Mutating a minibinder against a Rhabditida arylesterase

The target is an arylesterase from Rhabditida, possibly a single domain of it.

Target sequence: MLNENIRVYKLEKDFSLTFRTQISLLSSPAGMHVDEESGDIWVALHPVLHQVFLLTLSPTDERVRSPSQVLRVRIQEDGVSWVITEPYANDGATISASNAVVYDKEHLVIGSMFSRLLHCDVLNPSIT

Starting binder: LPSRREADRRAERMLERMRAYAKERPPSGPPSKRSKLRPLGRLTGPYGNAILFQRADGSPWVLLAQAYADN

A model of the two together, with the target as the first chain:
């Protein structure tokens, strides 16, 4: 069985870590970003992980794509329950295999190393 | 994908690195009144990402993103 999650721990005063909860994503998490103002966890994910693997084997083949997905995880006030929404998802045509995300003040920036190996640095922001 | 046992071993290594990071840069100061969570530090690795952040009550928490196959 495939397990794709975020584990949440509390850092105690003696610097030990106490497990609190595990948030199941049902999609392979890559980059994470915590928005300071809302506390939301923004995650870039690979919903079809084997297509990312195929892309690494043939990075210049335009017929090889991998879907890009971003989830927003909002931990509730009890600190152990959550609500997940999906602000972005595509089949890889617009941005393939995105692995980085930043959210700031209503701007969502999504980056991918595989789509951007042809152009520039590690991330290629795409925002709506 | 790693097995559950291998994922747990990798998680422990990432958590130990995060613990070391926090000891060098102890969370300090009150949280922002505007924020429920404040990111304090981040570590990335081949099979995991971890974020240290501070909750509204000032307590530091760690997120660890992972994927594994349960055999």
């Amino acid at each position: 069985m495939l397990n794709e999650n975020i584990r949440v721990y509390k850092l105690e005063k003696d610097f030990s870590l106490t497990f609190r909860t595990q948030i199941s994503l049902l999609s392979s998490p890559a980059g994470m970003h915590v928005d300071e103002e809302s506390g939301d966890i923004w995650v870039a994910l690979h919903p079809v992980l084997h297509q990312v693997f195929l892309l690494t084997l043939s990075p210049t083949d335009e017929r090889v794509r991998s879907p890009s997905q971003v989830l927003r995880v909002r931990i509730q006030e009890d600190g152990v329950s959550w609500v997940i929404t999906e602000p972005y998802a595509n089949d890889g045509a617009t941005i393939s295999a995105s692995n980085a995300v930043v959210y700031d003040k209503e701007h969502l920036v999504i980056g991918s190393m595989f789509s951007r190996l042809l152009h520039c640095d590690v991330l290629n922001p795409s925002i709506t | 994908l790693p097995s559950r046992r291998e994922a747990d071993r990798r998680a422990e290594r990432m958590l130990e690195r995060m613990r070391a990071y926090a000891k060098e840069r102890p969370p300090s100061g009150p949280p922002s009144k505007r924020s429920k969570l404040r990111p304090l530090g981040r570590l990335t690795g081949p099979y995991g990402n971890a974020i240290l952040f501070q909750r509204a009550d000032g307590s530091p928490w760690v997120l660890l993103a992972q994927a594994y196959a349960d055999n």

All structures and binding effects here are computed predictions, and none has been tested at the bench.

1. The first design puts p.Leu15Trp into the starting binder, our initial template. Leu15 sits on the binder's helix, against target Tyr9 and Leu17. Predicted affinity for the target after this mutation: reduced. Tryptophan reaches the same two residues, so its extra bulk finds no new partner and may fit this hydrophobic patch less comfortably. The template keeps leucine.

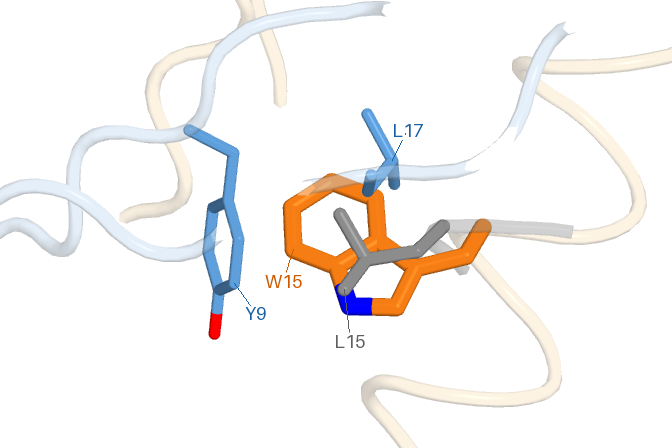
The p.Leu15Trp site, with the old side chain in gray, the new one in orange and target Tyr9 and Leu17 in blue. Only one of the repeated predictions is pictured each time, with dashes for its possible hydrogen bonds; some don't hold up in repeat predictions, and the text doesn't count them.

2. Let's talk about p.Pro39Leu, in the binder's first strand, where proline rests against target Glu36. It is predicted to help binding. Leucine keeps that contact and adds a hydrogen bond from its backbone to Glu36. Proline has no backbone NH to donate, so supplying one is a likely reason for the gain. This design becomes the template.

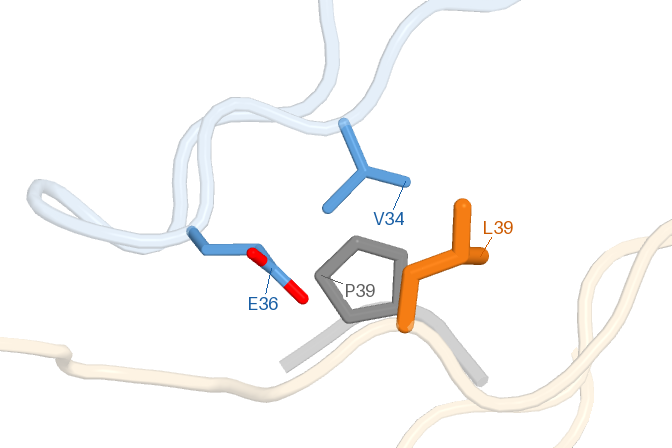
The p.Pro39Leu site beside target Val34 and Glu36.

3. Next come p.Leu63Ala, p.Leu64Ala and p.Tyr68Phe. On the binder's third strand, Leu63 nestles among target Ile6, Val8, Ile41 and Ile75, while Leu64 pairs backbones with target Arg7. Loop residue Tyr68 does likewise with target Asn3. It would seem that these mutations leave predicted affinity lower. Both backbone pairings survive, but Ala63 hardly reaches the hydrophobic cluster. An underfilled pocket is the likeliest cause, though the three changes are not separated. The template stays.

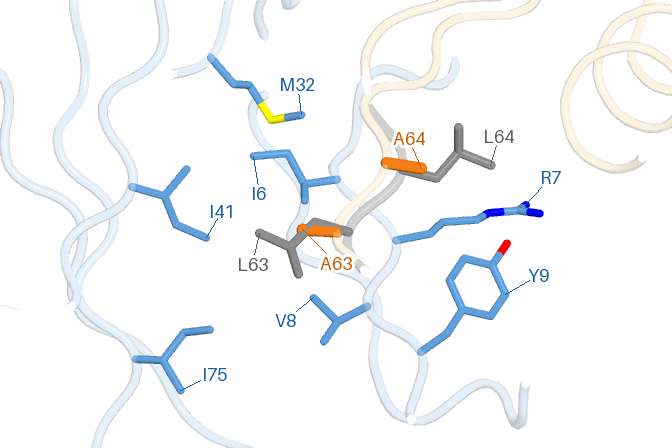
The p.Leu63Ala and p.Leu64Ala sites with target Ile6, Arg7, Val8, Ile41 and Ile75.

4. This design combines p.Leu37Phe, p.Leu39His and p.Leu63Arg. Binder loop residue Leu37 touches target Val34, Glu36 and Gly39, Leu39 meets target Glu36, and Leu63 fills the hydrophobic pocket. Modeled binding with this set worsens sharply. Phe37 shifts from target Val34 toward Ser38, His39 keeps leucine's contacts, and Arg63 loses target Val8 and Ile75. Putting a charge among nonpolar side chains probably contributes to the loss. Nothing is carried forward.

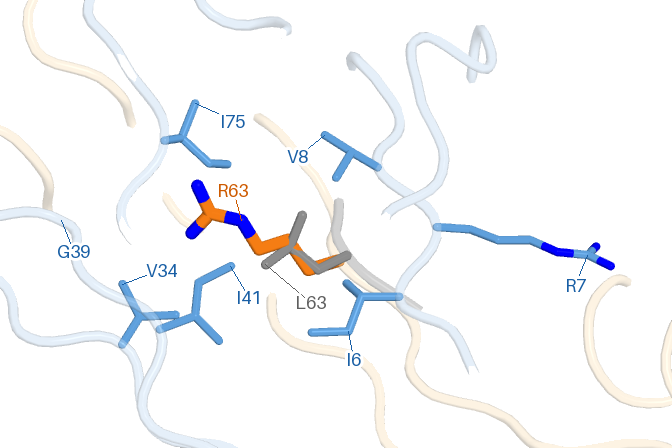
The p.Leu63Arg site among target Ile6, Val8, Ile41 and Ile75.

5. Here p.Leu63Lys alone replaces the leucine that contacts target Ile6, Val8, Ile41 and Ile75. Flag on this mutation: a large predicted affinity loss. Lysine still lies against the first three, so proximity is not enough. Its charged tip probably has to shed water with nothing to compensate, which would also fit the arginine design. The template retains Leu63.

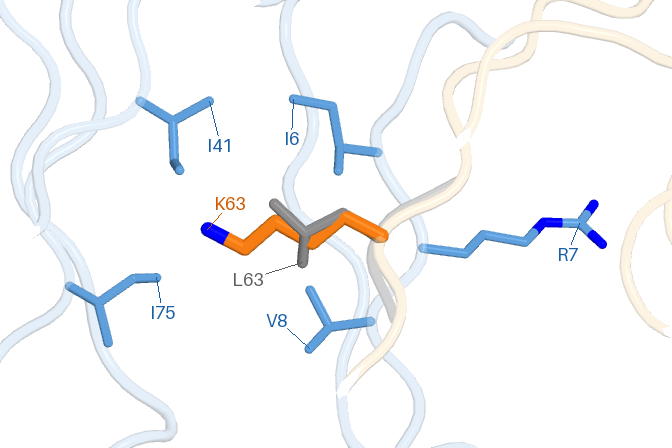
The p.Leu63Lys site with target Ile6, Val8, Ile41 and Ile75.

6. Now take p.Ala11Thr, p.Arg19Met and p.Pro60Tyr. On the binder's helix, Ala11 grazes target Arg7, and Arg19 lies across target Phe15 and Leu17. Pro60, in the third strand, pairs backbones with target Leu11. Bottom line on the trio: poorer predicted binding. Thr11 only brushes target Tyr9, Met19 trades target Phe15 for Ser16, and Tyr60 keeps the pairing. The salt bridge from binder Asp8 to target Arg7 also disappears, so several small losses may add up. The template is unchanged.

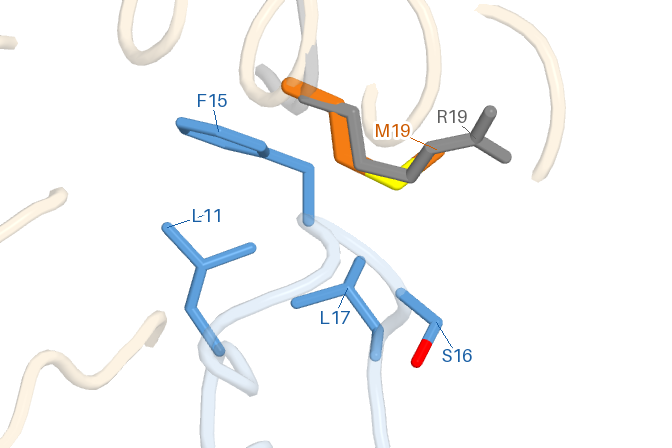
The p.Arg19Met site near target Phe15, Ser16 and Leu17.

7. The mutation p.Lys36Arg changes a binder loop residue that forms backbone hydrogen bonds with target Glu36 and Glu37 and leans on Glu37 and Ser38. Computed affinity after the swap: essentially unchanged. Arginine preserves all of this and also touches target Gly39. With the same charge and backbone bonds, the two residues seem to do the same job. Lysine stays in the template.

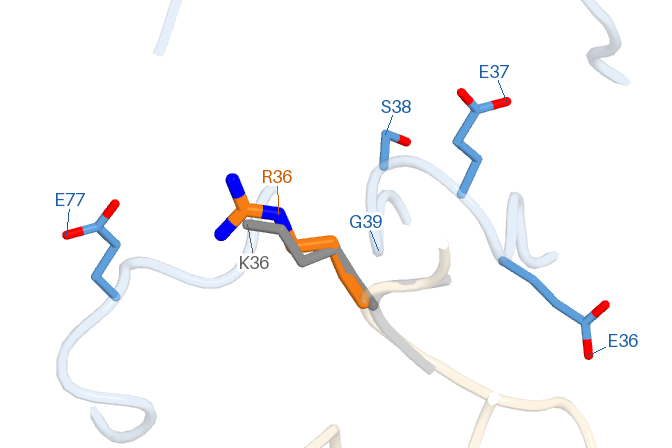
The p.Lys36Arg site beside target Glu36, Glu37, Ser38 and Gly39.

8. Let's talk about p.Ser35Glu, p.Leu37Ile, p.Arg42Glu and p.Leu63Met. Binder Ser35 and Leu37 lie along the target's Glu36 loop, Arg42 in the first strand skims target Met32, and Leu63 occupies the pocket. Together they make little difference to predicted binding. Glu35 brings a like charge near target Glu36, Ile37 holds target Val34 and Gly39, and Glu42 remains peripheral. Met63 exchanges target Ile75 for Trp82, which suggests that the pocket tolerates another sizable nonpolar residue. None is adopted.

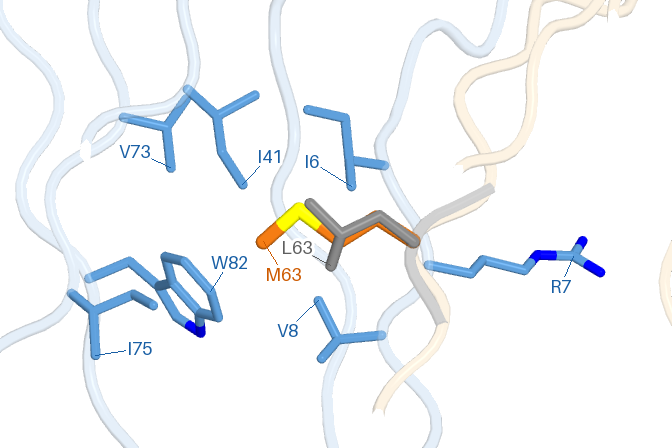
The p.Leu63Met site with target Ile6, Val8, Ile41, Ile75 and Trp82.

9. This design carries p.Arg19Tyr, p.Ala50Met, p.Arg55Lys and p.Ala69Glu. Binder Arg19 covers target Phe15 and Leu17, and second-strand Arg55 hydrogen-bonds to the backbone of target Gln76 and Glu77. The alanines just reach target Met32 and Met1, respectively. It would seem that the set leaves modeled affinity much lower. Tyr19 leaves target Leu17 for Leu11, Met50 and Lys55 make no lasting contact, and Glu69 meets target Leu2. Binder Leu15 also loses target Tyr9, so disturbed helix packing may be involved. The template stands.

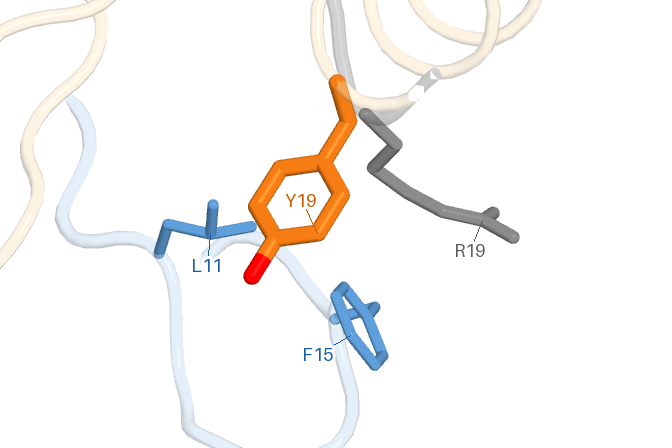
The p.Arg19Tyr site with target Leu11 and Phe15, the old binder overlaid on the new pose.

10. Consider p.Asp8Tyr, p.Leu37Ile, p.Arg42Ser and p.Val62Thr. Binder Asp8 forms a salt bridge from the helix to target Arg7, Leu37 lines the target's Glu36 loop, and Arg42 grazes target Met32. Third-strand Val62 pairs with target Tyr9 and touches Leu17. Predicted binding with these mutations worsens. Ile37 adds target Asp35, but Tyr8 and Ser42 have no stable partners, and Thr62 keeps its backbone pairing while losing target Leu17. The missing salt bridge or the more polar residue at 62 could be responsible. The design is dropped.

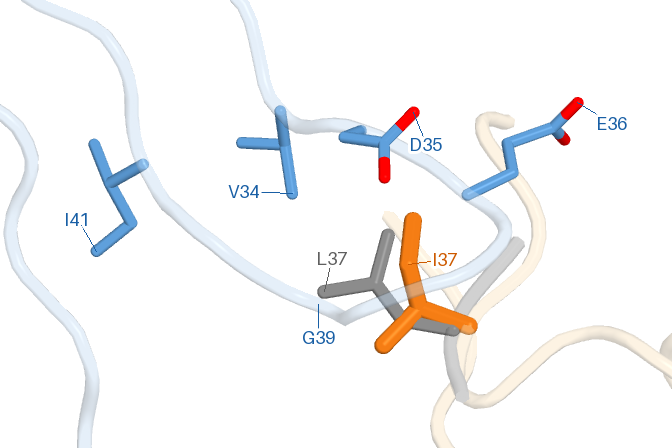
The p.Leu37Ile site against target Val34, Asp35, Glu36 and Gly39.

11. Next are p.Ser35His, p.Leu52Phe, p.Ala69Tyr and p.Asp70Thr. Binder Ser35 touches target Glu36, and second-strand Leu52 skims target Leu11. In the binder's tail, Ala69 brushes target Met1, while Asp70 rests on Met1 and hydrogen-bonds to it and to target Asn3. Flag on this group: a predicted affinity loss. His35 adds target Glu37, Phe52 settles against target Leu11 and Tyr69 reaches target Leu2, while Thr70 keeps the hydrogen bonds without the packing. These contacts don't clearly explain the loss. The template stays.

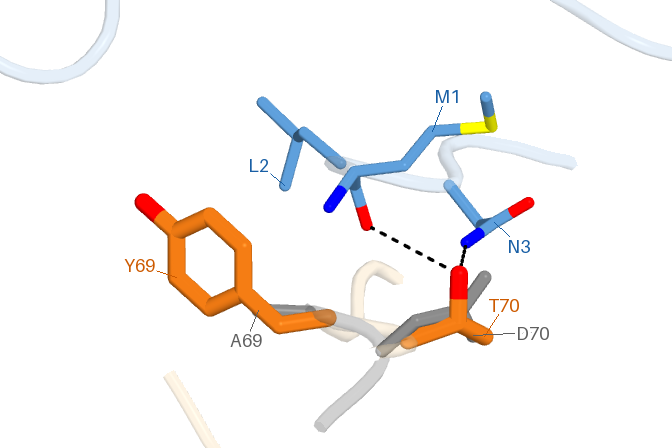
The p.Asp70Thr and p.Ala69Tyr sites with target Met1, Leu2 and Asn3.

12. Here we have p.Asn49Leu, p.Pro60Ile and p.Tyr68Ile. Binder Asn49, in the second strand, hydrogen-bonds to the backbone of target Ala30, while Pro60 and Tyr68 pair with target Leu11 and Asn3, respectively. Bottom line on these mutations: predicted binding is about the same. Leu49 lies against target Ala30, Gly31 and Met32, Ile60 keeps its pairing, and Ile68 loses its own. New nonpolar contact may offset the lost hydrogen bonds. Nothing is kept.

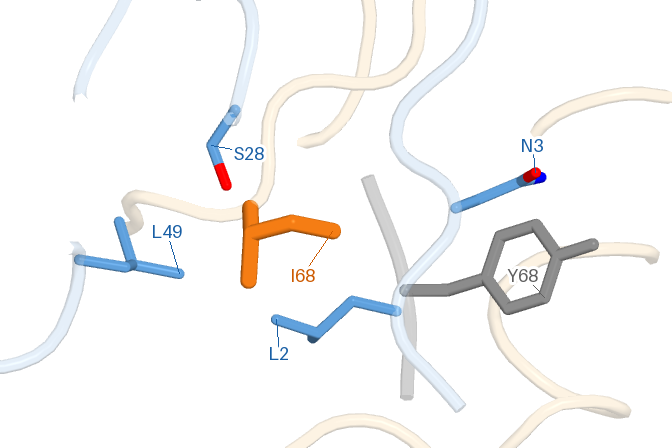
The p.Tyr68Ile site with target Leu2, Asn3, Ser28 and Leu49, the old binder overlaid on the new pose.

13. This design brings together p.Ala11Arg, p.Lys23Arg and p.Leu37Ile. On the binder's helix, Ala11 grazes target Arg7 and Lys23 lies on target Phe15, while Leu37 contacts target Val34, Glu36 and Gly39. Expected affinity after these mutations: improved. Arg23 keeps target Phe15, and Ile37 adds target Asp35. Arg11 presses against target Arg7 despite their like charges, and binder Asp8 loses its salt bridge. Added packing may outweigh those costs, but no single mutation can take the credit, and Ile37 also appears in designs 8 and 10. All three enter the template.

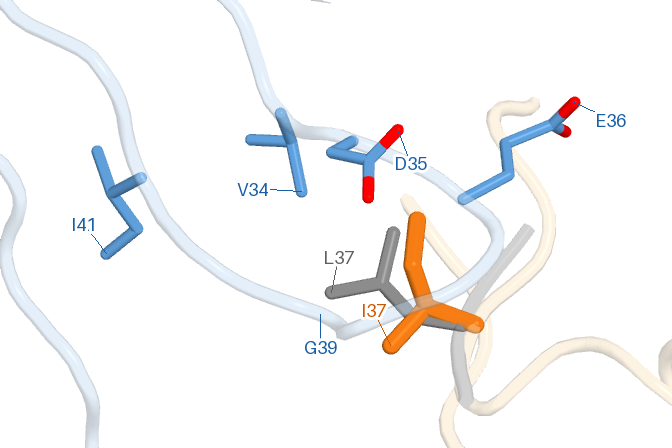
The p.Leu37Ile site with target Val34, Asp35, Glu36, Gly39 and Ile41.

14. Let's talk about p.Ser28Ala, p.Pro60Arg, p.Tyr68Pro and p.Ala69Val. Binder loop residue Ser28 has no regular target partner, Pro60 and Tyr68 pair with target Leu11 and Asn3, and Ala69 brushes target Met1 and Leu2. The combination is predicted to help binding. Arg60 keeps its pairing, and neither Ala28 nor Val69 holds a contact. Pro68, which lacks a backbone NH, leaves target Asn3 and settles on target Ser28 and Leu49. This repositioned tail may fit better, though its effect is not isolated. The design becomes the template.

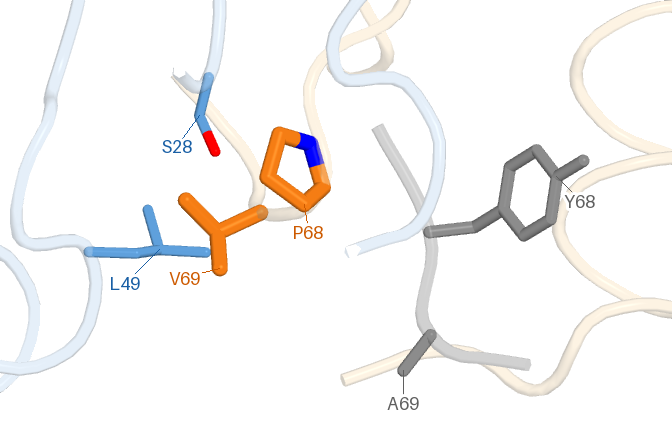
The p.Tyr68Pro and p.Ala69Val sites with target Ser28 and Leu49, the old binder overlaid on the new pose.

15. Now come p.Arg23Lys, p.Lys36Pro and p.Gln66Asp. Binder Arg23 lies on target Phe15, Lys36 pairs backbones with target Glu36 and Glu37, and third-strand Gln66 touches target Asn3. It would seem that these leave computed affinity lower. Lys23 keeps its contact, and Asp66 gains a hydrogen bond to target Asn3 and a salt bridge to target Arg7. Pro36, however, loses the loop's backbone bonds, which plausibly costs more than those gains return. The template is retained.

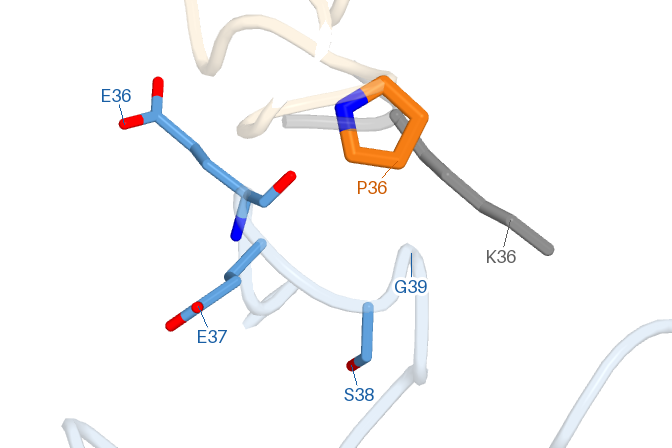
The p.Lys36Pro site beside target Glu36, Glu37, Ser38 and Gly39.

16. Take p.Arg34Glu, p.Arg38Phe, p.Leu39Met and p.Val62Asn. Binder Arg34 and Arg38 lightly touch target Glu37 and Glu36, respectively, Leu39 bonds to target Glu36, and Val62 contacts target Tyr9 and Leu17. Predicted binding with this set worsens greatly. No reliable bound arrangement emerges, so new contacts cannot be assigned. Removing positive charge beside an acidic loop and making a hydrophobic contact polar are both possible causes. The template stays.

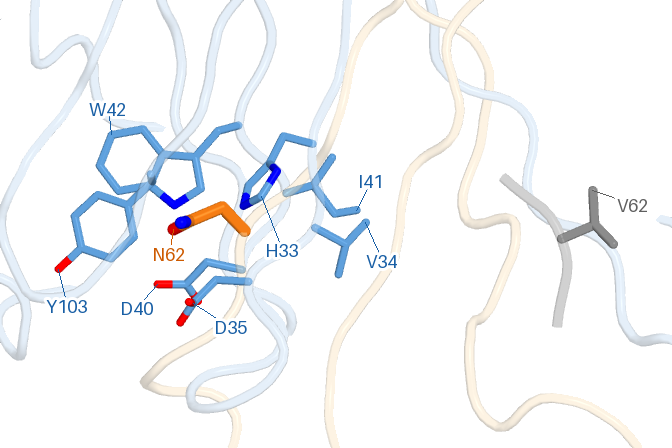
The p.Val62Asn variant overlaid on the template's pose, with target His33, Val34, Asp35, Asp40, Ile41, Trp42 and Tyr103.

17. This design combines p.Leu15Trp, p.Arg34Tyr and p.Arg42Ser. Binder Leu15 sits against target Tyr9 and Leu17, loop residue Arg34 grazes target Glu37, and Arg42 hydrogen-bonds to the backbone of target Met32. Flag on these mutations: a large predicted affinity loss. The binder shifts, with Tyr34 meeting target Ser38, Arg74 and Ser126. Trp15 keeps leucine's partners, but Ser42 loses its bond, and binder Arg11 and Arg19 come away from target Arg7 and Leu17. The new contacts apparently fail to replace the old ones, and the design is dropped.

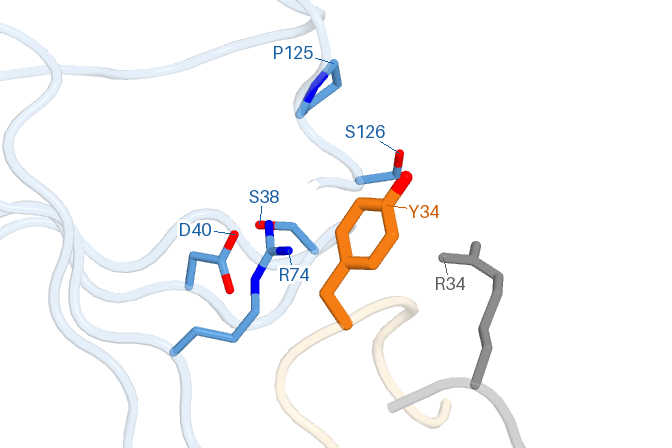
The p.Arg34Tyr site with target Ser38, Arg74 and Ser126, the old binder overlaid on the new pose.

The best overall is design 14, predicted to bind far better than the starting binder. It carries p.Ala11Arg, p.Lys23Arg, p.Ser28Ala, p.Leu37Ile, p.Pro39Leu, p.Pro60Arg, p.Tyr68Pro and p.Ala69Val.

Final binder: LPSRREADRRRERMLERMRAYARERPPAGPPSKRSKIRLLGRLTGPYGNAILFQRADGSRWVLLAQAPVDN

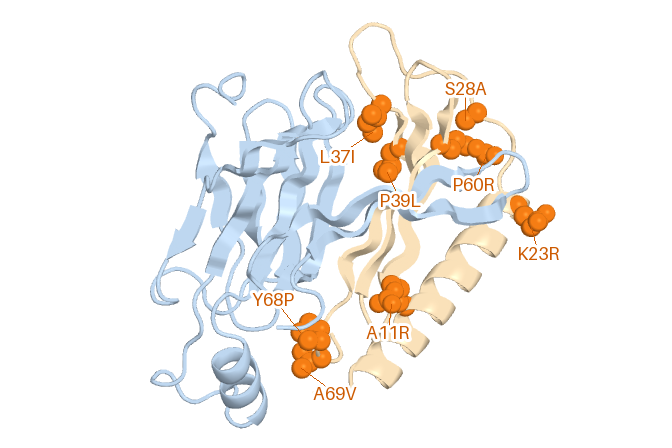
The whole final complex, with the target in pale blue, the binder in pale orange and side chains that differ from the start as orange spheres.

So what does this target want? The predictions favor a binder strand that pairs through positions 60, 62 and 64 with target Leu11, Tyr9 and Arg7. Position 60 keeps that pairing with very different side chains, whereas 63 needs a sizable nonpolar one, leucine or perhaps methionine, for the pocket around target Ile6, Val8 and Ile41. Leucine at binder 15 and probably valine at 62 suit the patch at target Tyr9 and Leu17, with long side chains at binder 19 and 23 covering target Leu17 and Phe15.

Along the target's acidic Glu36 loop, the models favor backbone hydrogen bonds from binder positions 36, 37 and 39, with lysine or arginine at 36 and aliphatic residues at 37 and 39. Binder Arg11 and Pro68 belong to favorable combinations but are untested alone.

The predictions argue most clearly against a positive charge at binder 63, tryptophan at 15 and proline at 39. More tentatively, because these come with other mutations, they disfavor alanine at 63, proline at 36, polar residues at 62 and removing the arginines beside the acidic loop.